# Reworking a minibinder against the S1 motif of bS1

The target was the S1 motif domain of small ribosomal subunit protein bS1 from Streptococcus pneumoniae: GDVVEGTVKRLTDFGAFVEVLPGIDGLVHVSQISHKRIENPKEALKVGQEVQVKVLEVNADAERVSLSIK

The starting binder had 91 residues: SNAELEARKERSRILKAGLLEDIPDTIEMAKALFGKFESKEGAEYVAQLERLVRRVERVAADDPKGVFRLYNRFADLILAMDDLLKALEAQ

Here is the predicted structure of the unmutated complex.
């Protein structure tokens, strides 16, 4: 699992979708964005923001990766 | 190599543990958010999340493809719920 830089593409109340390669994104759950309990991701992140994430798994058939900050 | 396979299995175990932590948290958030709108569609997403966490409980932790498939379903449900919340808020 490598740590890479990704770009926040979409913010939801449940977490952020972060693009690590063109067309390949992953979910970072709100619990992983902050050590503070249950903050809205829109308060901590902005679309277009660069973040560092750990890639856990890449699916060759899906344009999806599994990510973790923690 | 064997080392690479074991590393992939360990990442799978980490991913499964994360899902078991995050899905129940997401269920509680979804109940609160959709409860404000009394949305039947929202309640159906909550039910799908409840079914999903049970599938995660049963998947082999050292099965990277199996665990990743469930992670993908979780991500897709979050996108669907986000779309629904935005539509409800626009009413």
């Amino acid at each position: 699992g490598d740590v890479v830089e990704g770009t926040v593409k979409r913010l939801t109340d449940f977490g952020a979708f972060v693009e690590v390669l063109p067309g390949i994104d992953g979910l970072v759950h709100v619990s992983q964005i902050s050590h503070k309990r249950i903050e809205n991701p829109k308060e901590a992140l902005k679309v277009g923001q660069e973040v560092q994430v750990k890639v856990l798994e890449v699916n060759a058939d899906a344009e999806r990766v599994s990510l973790s900050i923690k | 190599s064997n080392a690479e396979l074991e590393a992939r299995k360990e990442r799978s175990r980490i991913l499964k543990a994360g899902l078991l932590e995050d899905i129940p948290d997401t269920i509680e958030m979804a109940k609160a958010l959709f409860g404000k709108f009394e949305s039947k569609e929202g309640a159906e997403y909550v039910a799908q999340l409840e079914r999903l966490v049970r599938r995660v409980e049963r998947v082999a932790a050292d099965d990277p493809k199996g665990v990743f498939r469930l992670y993908n379903r979780f991500a897709d449900l979050i996108l669907a719920m986000d779309d629904l919340l935005k539509a409800l808020e626009a009413q």

Binder helices 1 and 3 lay across the target's strands, covering Phe17, Leu27, Leu56 and the loop residue Phe14, and forming salt bridges with target Arg10, Glu57 and Arg64. Nothing was measured at the bench; structures and outcomes alike were computed.

## Trial 1: methionine in place of Arg11, tyrosine of Ile14, glutamine of Asp82

Binder Arg11 hydrogen-bonded to the backbone of target Leu56, Ile14 grazed that leucine, and Asp82 paired with target Arg10. The replacements were predicted to diminish binding greatly. Met11 and Tyr14 rested against Leu56 and Gln82 bonded to target Asp13, apparently poor compensation for the lost backbone bond and salt bridge.

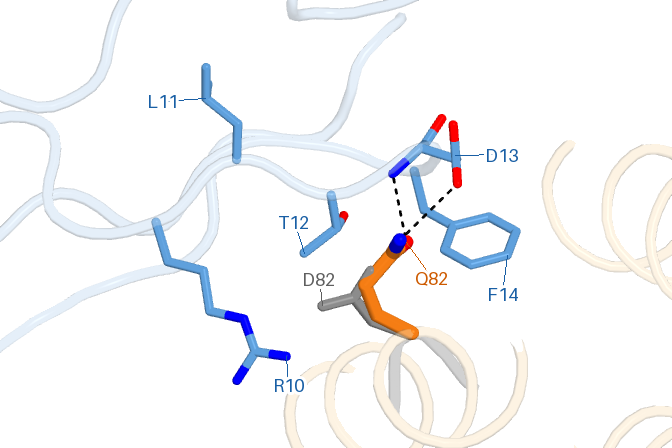
Glutamine (orange) in place of Asp82 (gray), with target Arg10, Thr12 and Asp13 (blue). The close-ups each come from a single predicted structure, whose polar contacts are dashed; the discussion ignores those that don't recur across predictions.

## Trial 2: serine in place of Asn72

Binder Asn72 leaned on target Arg64 and hydrogen-bonded to it. Serine boosted predicted binding, and this design became the parent for subsequent trials. Ser72 kept a hydrogen bond to Arg64 and added one involving backbone, while binder Tyr71 gained contact there. The smaller residue perhaps let helix 3 settle better.

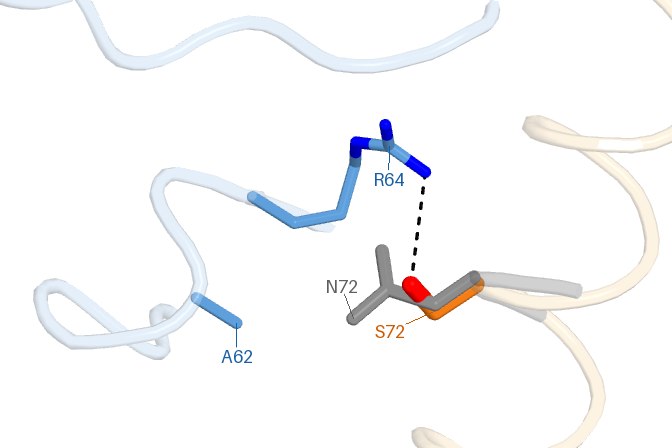
Serine in place of Asn72, beside target Arg64.

## Trial 3: glutamine in place of Asp22

The parent's Asp22 hydrogen-bonded to target His29 and Ser31. A slight boost in binding was predicted, and glutamine was kept. It simply lay against His29, so the contacts do not explain the gain.

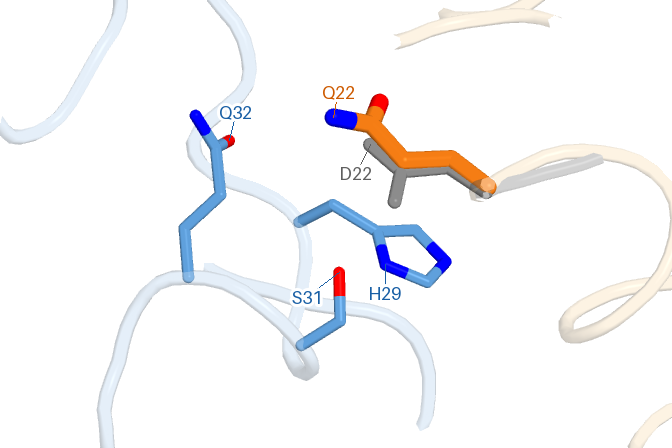
Glutamine in place of Asp22, near target His29, Ser31 and Gln32.

## Trial 4: methionine in place of Gln22, lysine of Leu33, glutamate of Lys40

Binder Gln22 touched target His29, Leu33 met target Asp13 and Phe14, and Lys40, on helix 2, had no lasting contact. Predicted binding hardly moved, and the parent stayed. Met22 and Lys33 preserved the packing, and the lysine added a salt bridge to Asp13.

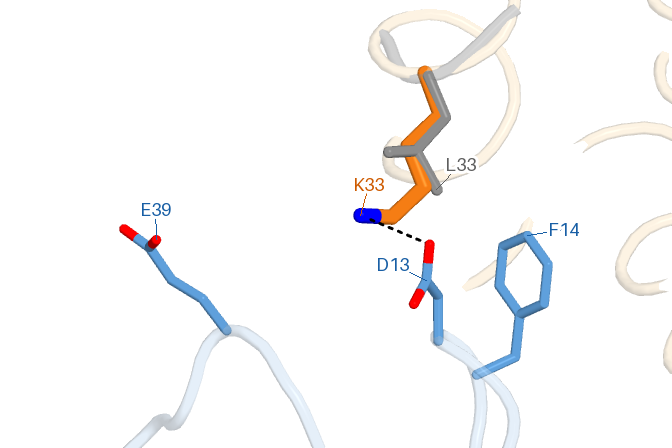
Lysine in place of Leu33, with target Asp13, Phe14 and Glu39.

## Trial 5: histidines in place of Leu15 and Asp25, glutamate of Leu79

Binder Leu15 covered target Leu56 and Ser66, Asp25 touched target His29, and Leu79 lay on target Arg10 and Phe17. This set was predicted to diminish binding. His25 reached target Arg37, but His15 only brushed Ser66. Glu79 paired with target Arg10 and Arg64 while approaching the target's own Asp25. Lost packing and repulsion may have outweighed the new bonds.

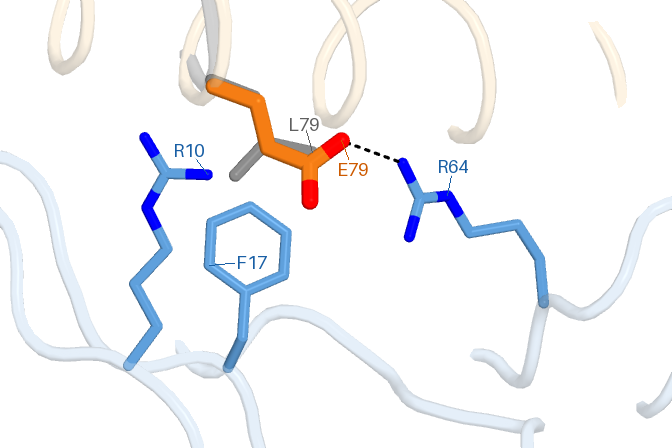
Glutamate in place of Leu79, among target Arg10, Phe17 and Arg64.

## Trial 6: lysine in place of Leu33

Binder Leu33, against target Asp13 and Phe14, was now replaced alone. Binding was predicted to stay level, and the parent stood. The salt bridge to Asp13 formed again, perhaps only repaying the cost of drawing two charges from water.

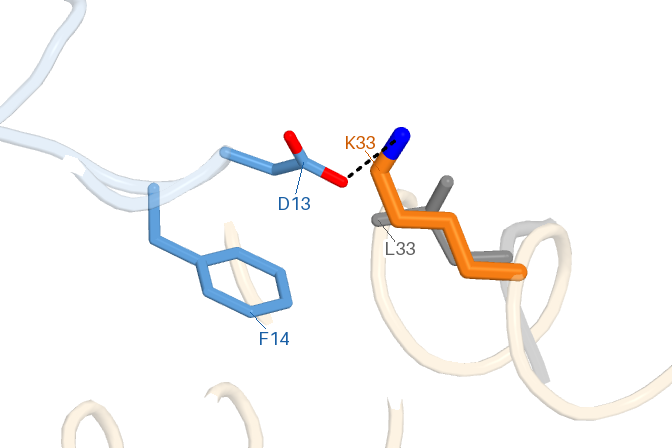
Lysine in place of Leu33, beside target Asp13 and Phe14.

## Trial 7: leucine in place of Arg11, glutamate of Met29, glutamine of Asp76

Binder Arg11 held the target's Leu56 backbone, Met29 touched target Phe14 and Val30, and Asp76 paired with target Arg64. Predicted binding diminished sharply. The backbone bond and salt bridge vanished, and Glu29 left Val30 while setting a charge against Phe14. Any of these could have contributed.

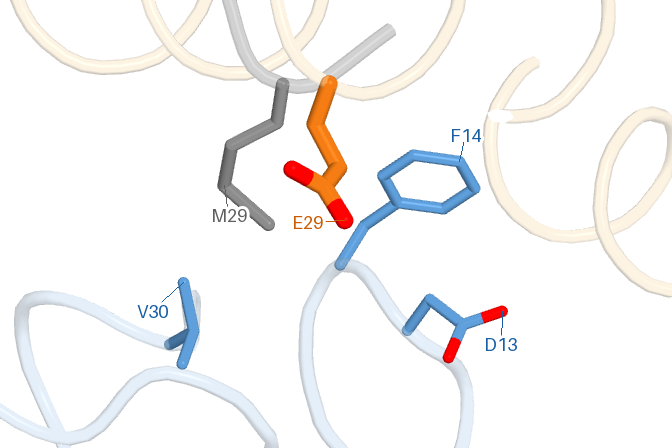
Glutamate in place of Met29, near target Phe14 and Val30.

## Trial 8: glutamate in place of Ile14, methionine of Gly18, arginine of Glu28

None of these helix 1 residues had consistently touched the target. Together the replacements were predicted to boost binding slightly, and all entered the parent. Glu14 paired with target Lys54, lay on Leu56 and bonded to Ser68, which Met18 also reached; Arg28 found no steady partner. The wider footprint probably helped.

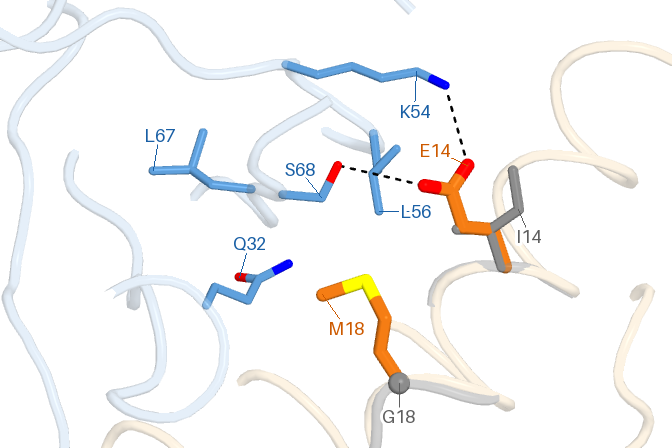
Glutamate and methionine in place of Ile14 and Gly18, with target Lys54, Leu56 and Ser68.

## Trial 9: glutamate in place of Gln22

Binder Gln22 rested on target His29. Glutamate left predicted binding about the same and was not retained. It kept that contact and bonded to target Gln32, suggesting that extra hydrogen bonds here were worth little.

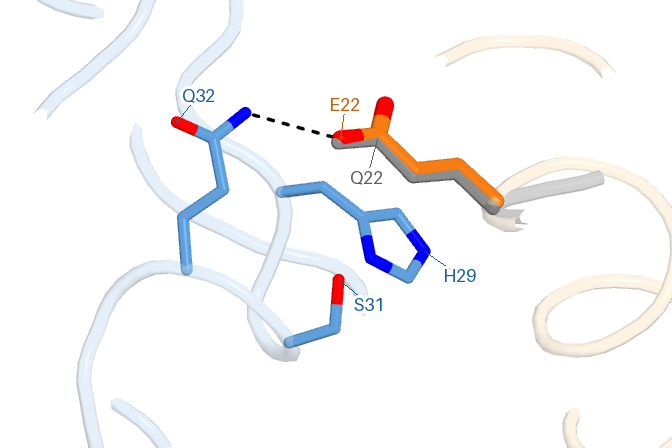
Glutamate in place of Gln22, near target His29 and Gln32.

## Trial 10: histidine in place of Arg8

Binder Arg8 formed a salt bridge with target Glu57. No real change in binding was predicted, so arginine stayed. Histidine touched and hydrogen-bonded to Glu57, while binder Arg11 took over the salt bridge, possibly compensating.

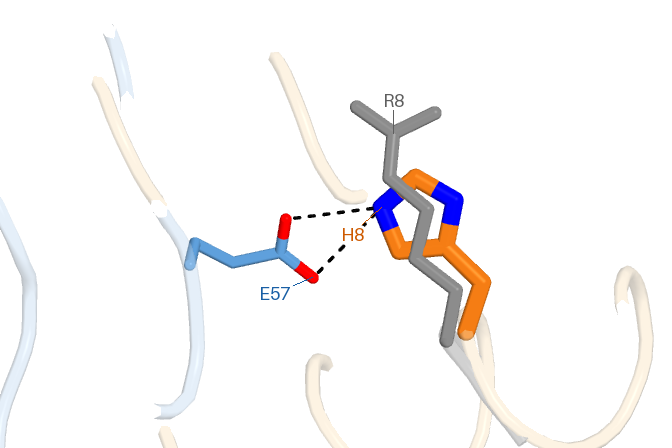
Histidine in place of Arg8, beside target Glu57.

## Trial 11: isoleucine in place of Leu15, tryptophan of Ser72, methionine of Leu79

Binder Leu15 touched target Leu56 and Ser66, Ser72 bonded to target Arg64, and Leu79 met target Arg10 and Phe17. The combination greatly diminished modelled binding. Met79 kept the leucine's contacts, but Ile15 lost Ser66, and Trp72 traded hydrogen bonds for packing against target Asn59, Arg64 and Val65. Tryptophan's bulk was a plausible cause, though never tested alone.

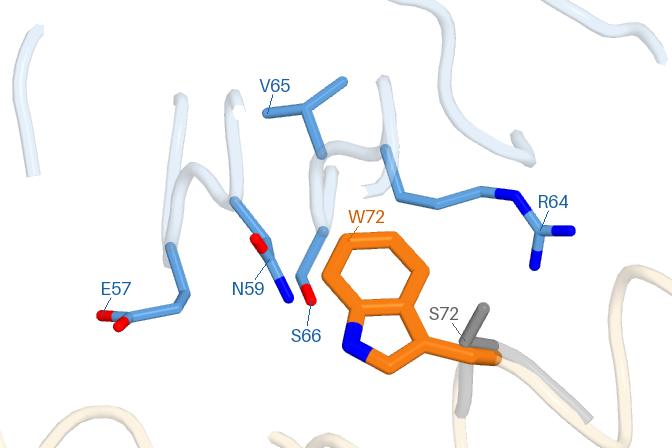
Tryptophan in place of Ser72, with target Asn59, Arg64 and Val65.

## Trial 12: asparagine in place of Arg11, isoleucine of Glu14, glutamate of Gln22

Binder Arg11 bonded to the target's Leu56 backbone, Glu14 engaged target Lys54 and Ser68, and Gln22 touched target His29. Predicted binding held steady, and the parent remained. Ile14 lost the polar contacts, and Glu22 bonded to target Gln32. Unlike methionine and leucine earlier, Asn11 preserved the backbone bond, which may matter more than arginine's charge.

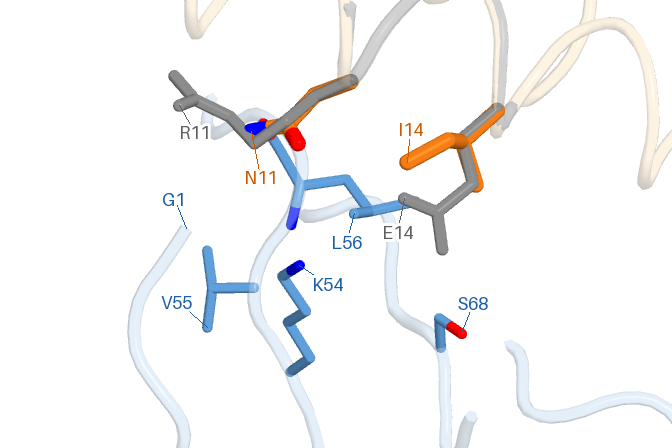
Asparagine and isoleucine in place of Arg11 and Glu14, with target Lys54, Leu56 and Ser68.

## Trial 13: aspartate in place of Gln22, tyrosine of Pro64, serine of Asp82

Binder Gln22 touched target His29, Pro64 skimmed target Glu57, and Asp82 paired with target Arg10. Binding was predicted to diminish steeply. Asp22 bonded to target Ser31 and Gln32, Tyr64 stayed marginal, and Ser82 lost the salt bridge. Since aspartate at 22 had been only slightly less favorable, suspicion fell on position 82, as in trial 1, without clearing Tyr64.

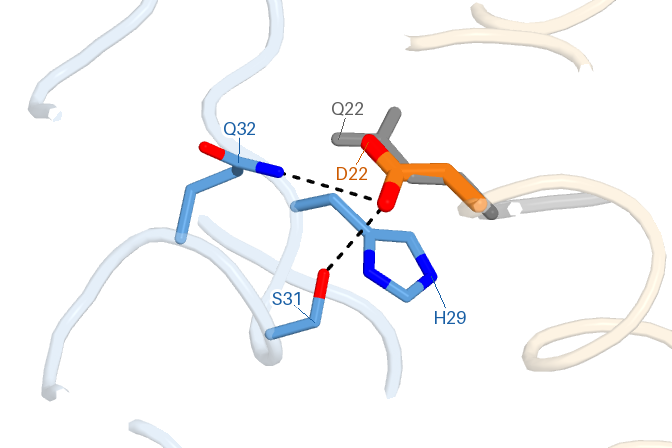
Aspartate in place of Gln22, near target His29, Ser31 and Gln32.

## Trial 14: glutamate in place of Asp76

Binder Asp76 paired with target Arg64. Lengthening it by one methylene was predicted to diminish binding. Glu76 scarcely met Arg64, and binder Ser72 lost its bonds there too. The salt bridge seemed to need the geometry as well as the charge.

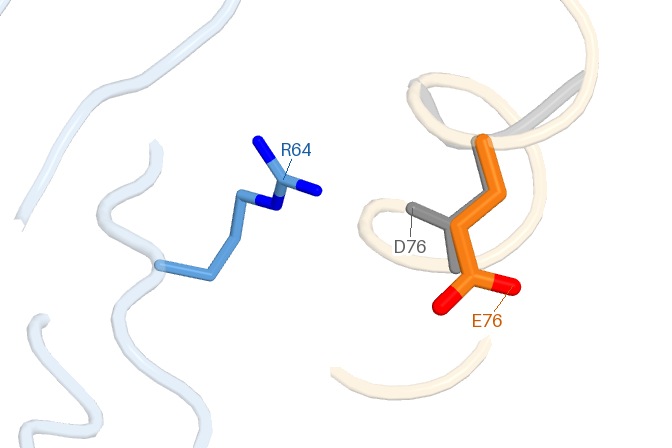
Glutamate in place of Asp76, beside target Arg64.

## Trial 15: valine in place of Ile78

Binder Ile78 sat among target Phe14, Phe17 and Leu27. Valine made little difference to predicted binding and was not adopted. It reached all three, which apparently sufficed, even though binder Ser72 lost its bonds to target Arg64.

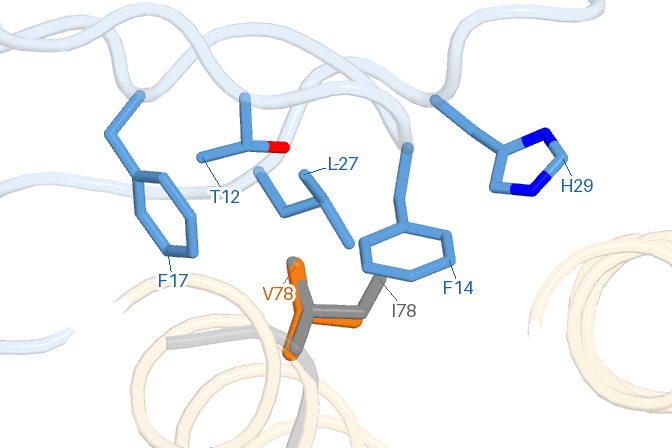
Valine in place of Ile78, among target Phe14, Phe17 and Leu27.

## Trial 16: phenylalanine in place of Ile78

The parent's Ile78 still occupied that hydrophobic patch. With phenylalanine, predicted binding diminished greatly. The ring additionally touched target Gly15 and His29, while binder Phe74 lost His29, suggesting crowding.

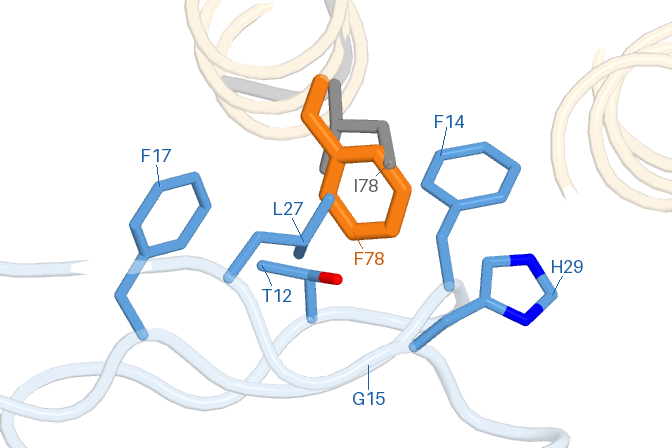
Phenylalanine in place of Ile78, with target Phe14, Gly15, Phe17, Leu27 and His29.

## The final design and what the target wants

The best design came from trial 8. Its Glu14, Met18, Gln22, Arg28 and Ser72 were together predicted to boost binding greatly over the start: SNAELEARKERSRELKAMLLEQIPDTIRMAKALFGKFESKEGAEYVAQLERLVRRVERVAADDPKGVFRLYSRFADLILAMDDLLKALEAQ

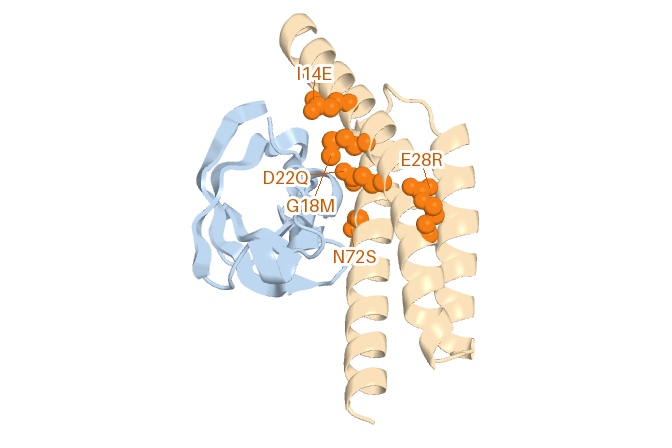
The final complex, target pale blue and binder pale orange, with side chains differing from the start as orange spheres.

The predictions favored a hydrophobic center, with binder Tyr71, Phe74, Ala75, Ile78, Leu79 and Met29 spread over target Phe14, Phe17 and Leu27. Position 78 suited isoleucine or valine, but not phenylalanine. Beside this center, target Arg64 favored a small serine at binder position 72 and aspartate at 76, while target Arg10 probably needed the binder's Asp82.

On helix 1, the evidence came mostly from combined replacements and favored a hydrogen-bonding side chain at 11, leucine at 15 and, modestly, added reach from 14 and 18. Positions 8, 22 and 33 were fairly tolerant. The predictions argued against crowding helix 3 or disturbing its salt bridges, and gave little reward for a lone polar contact added at the rim.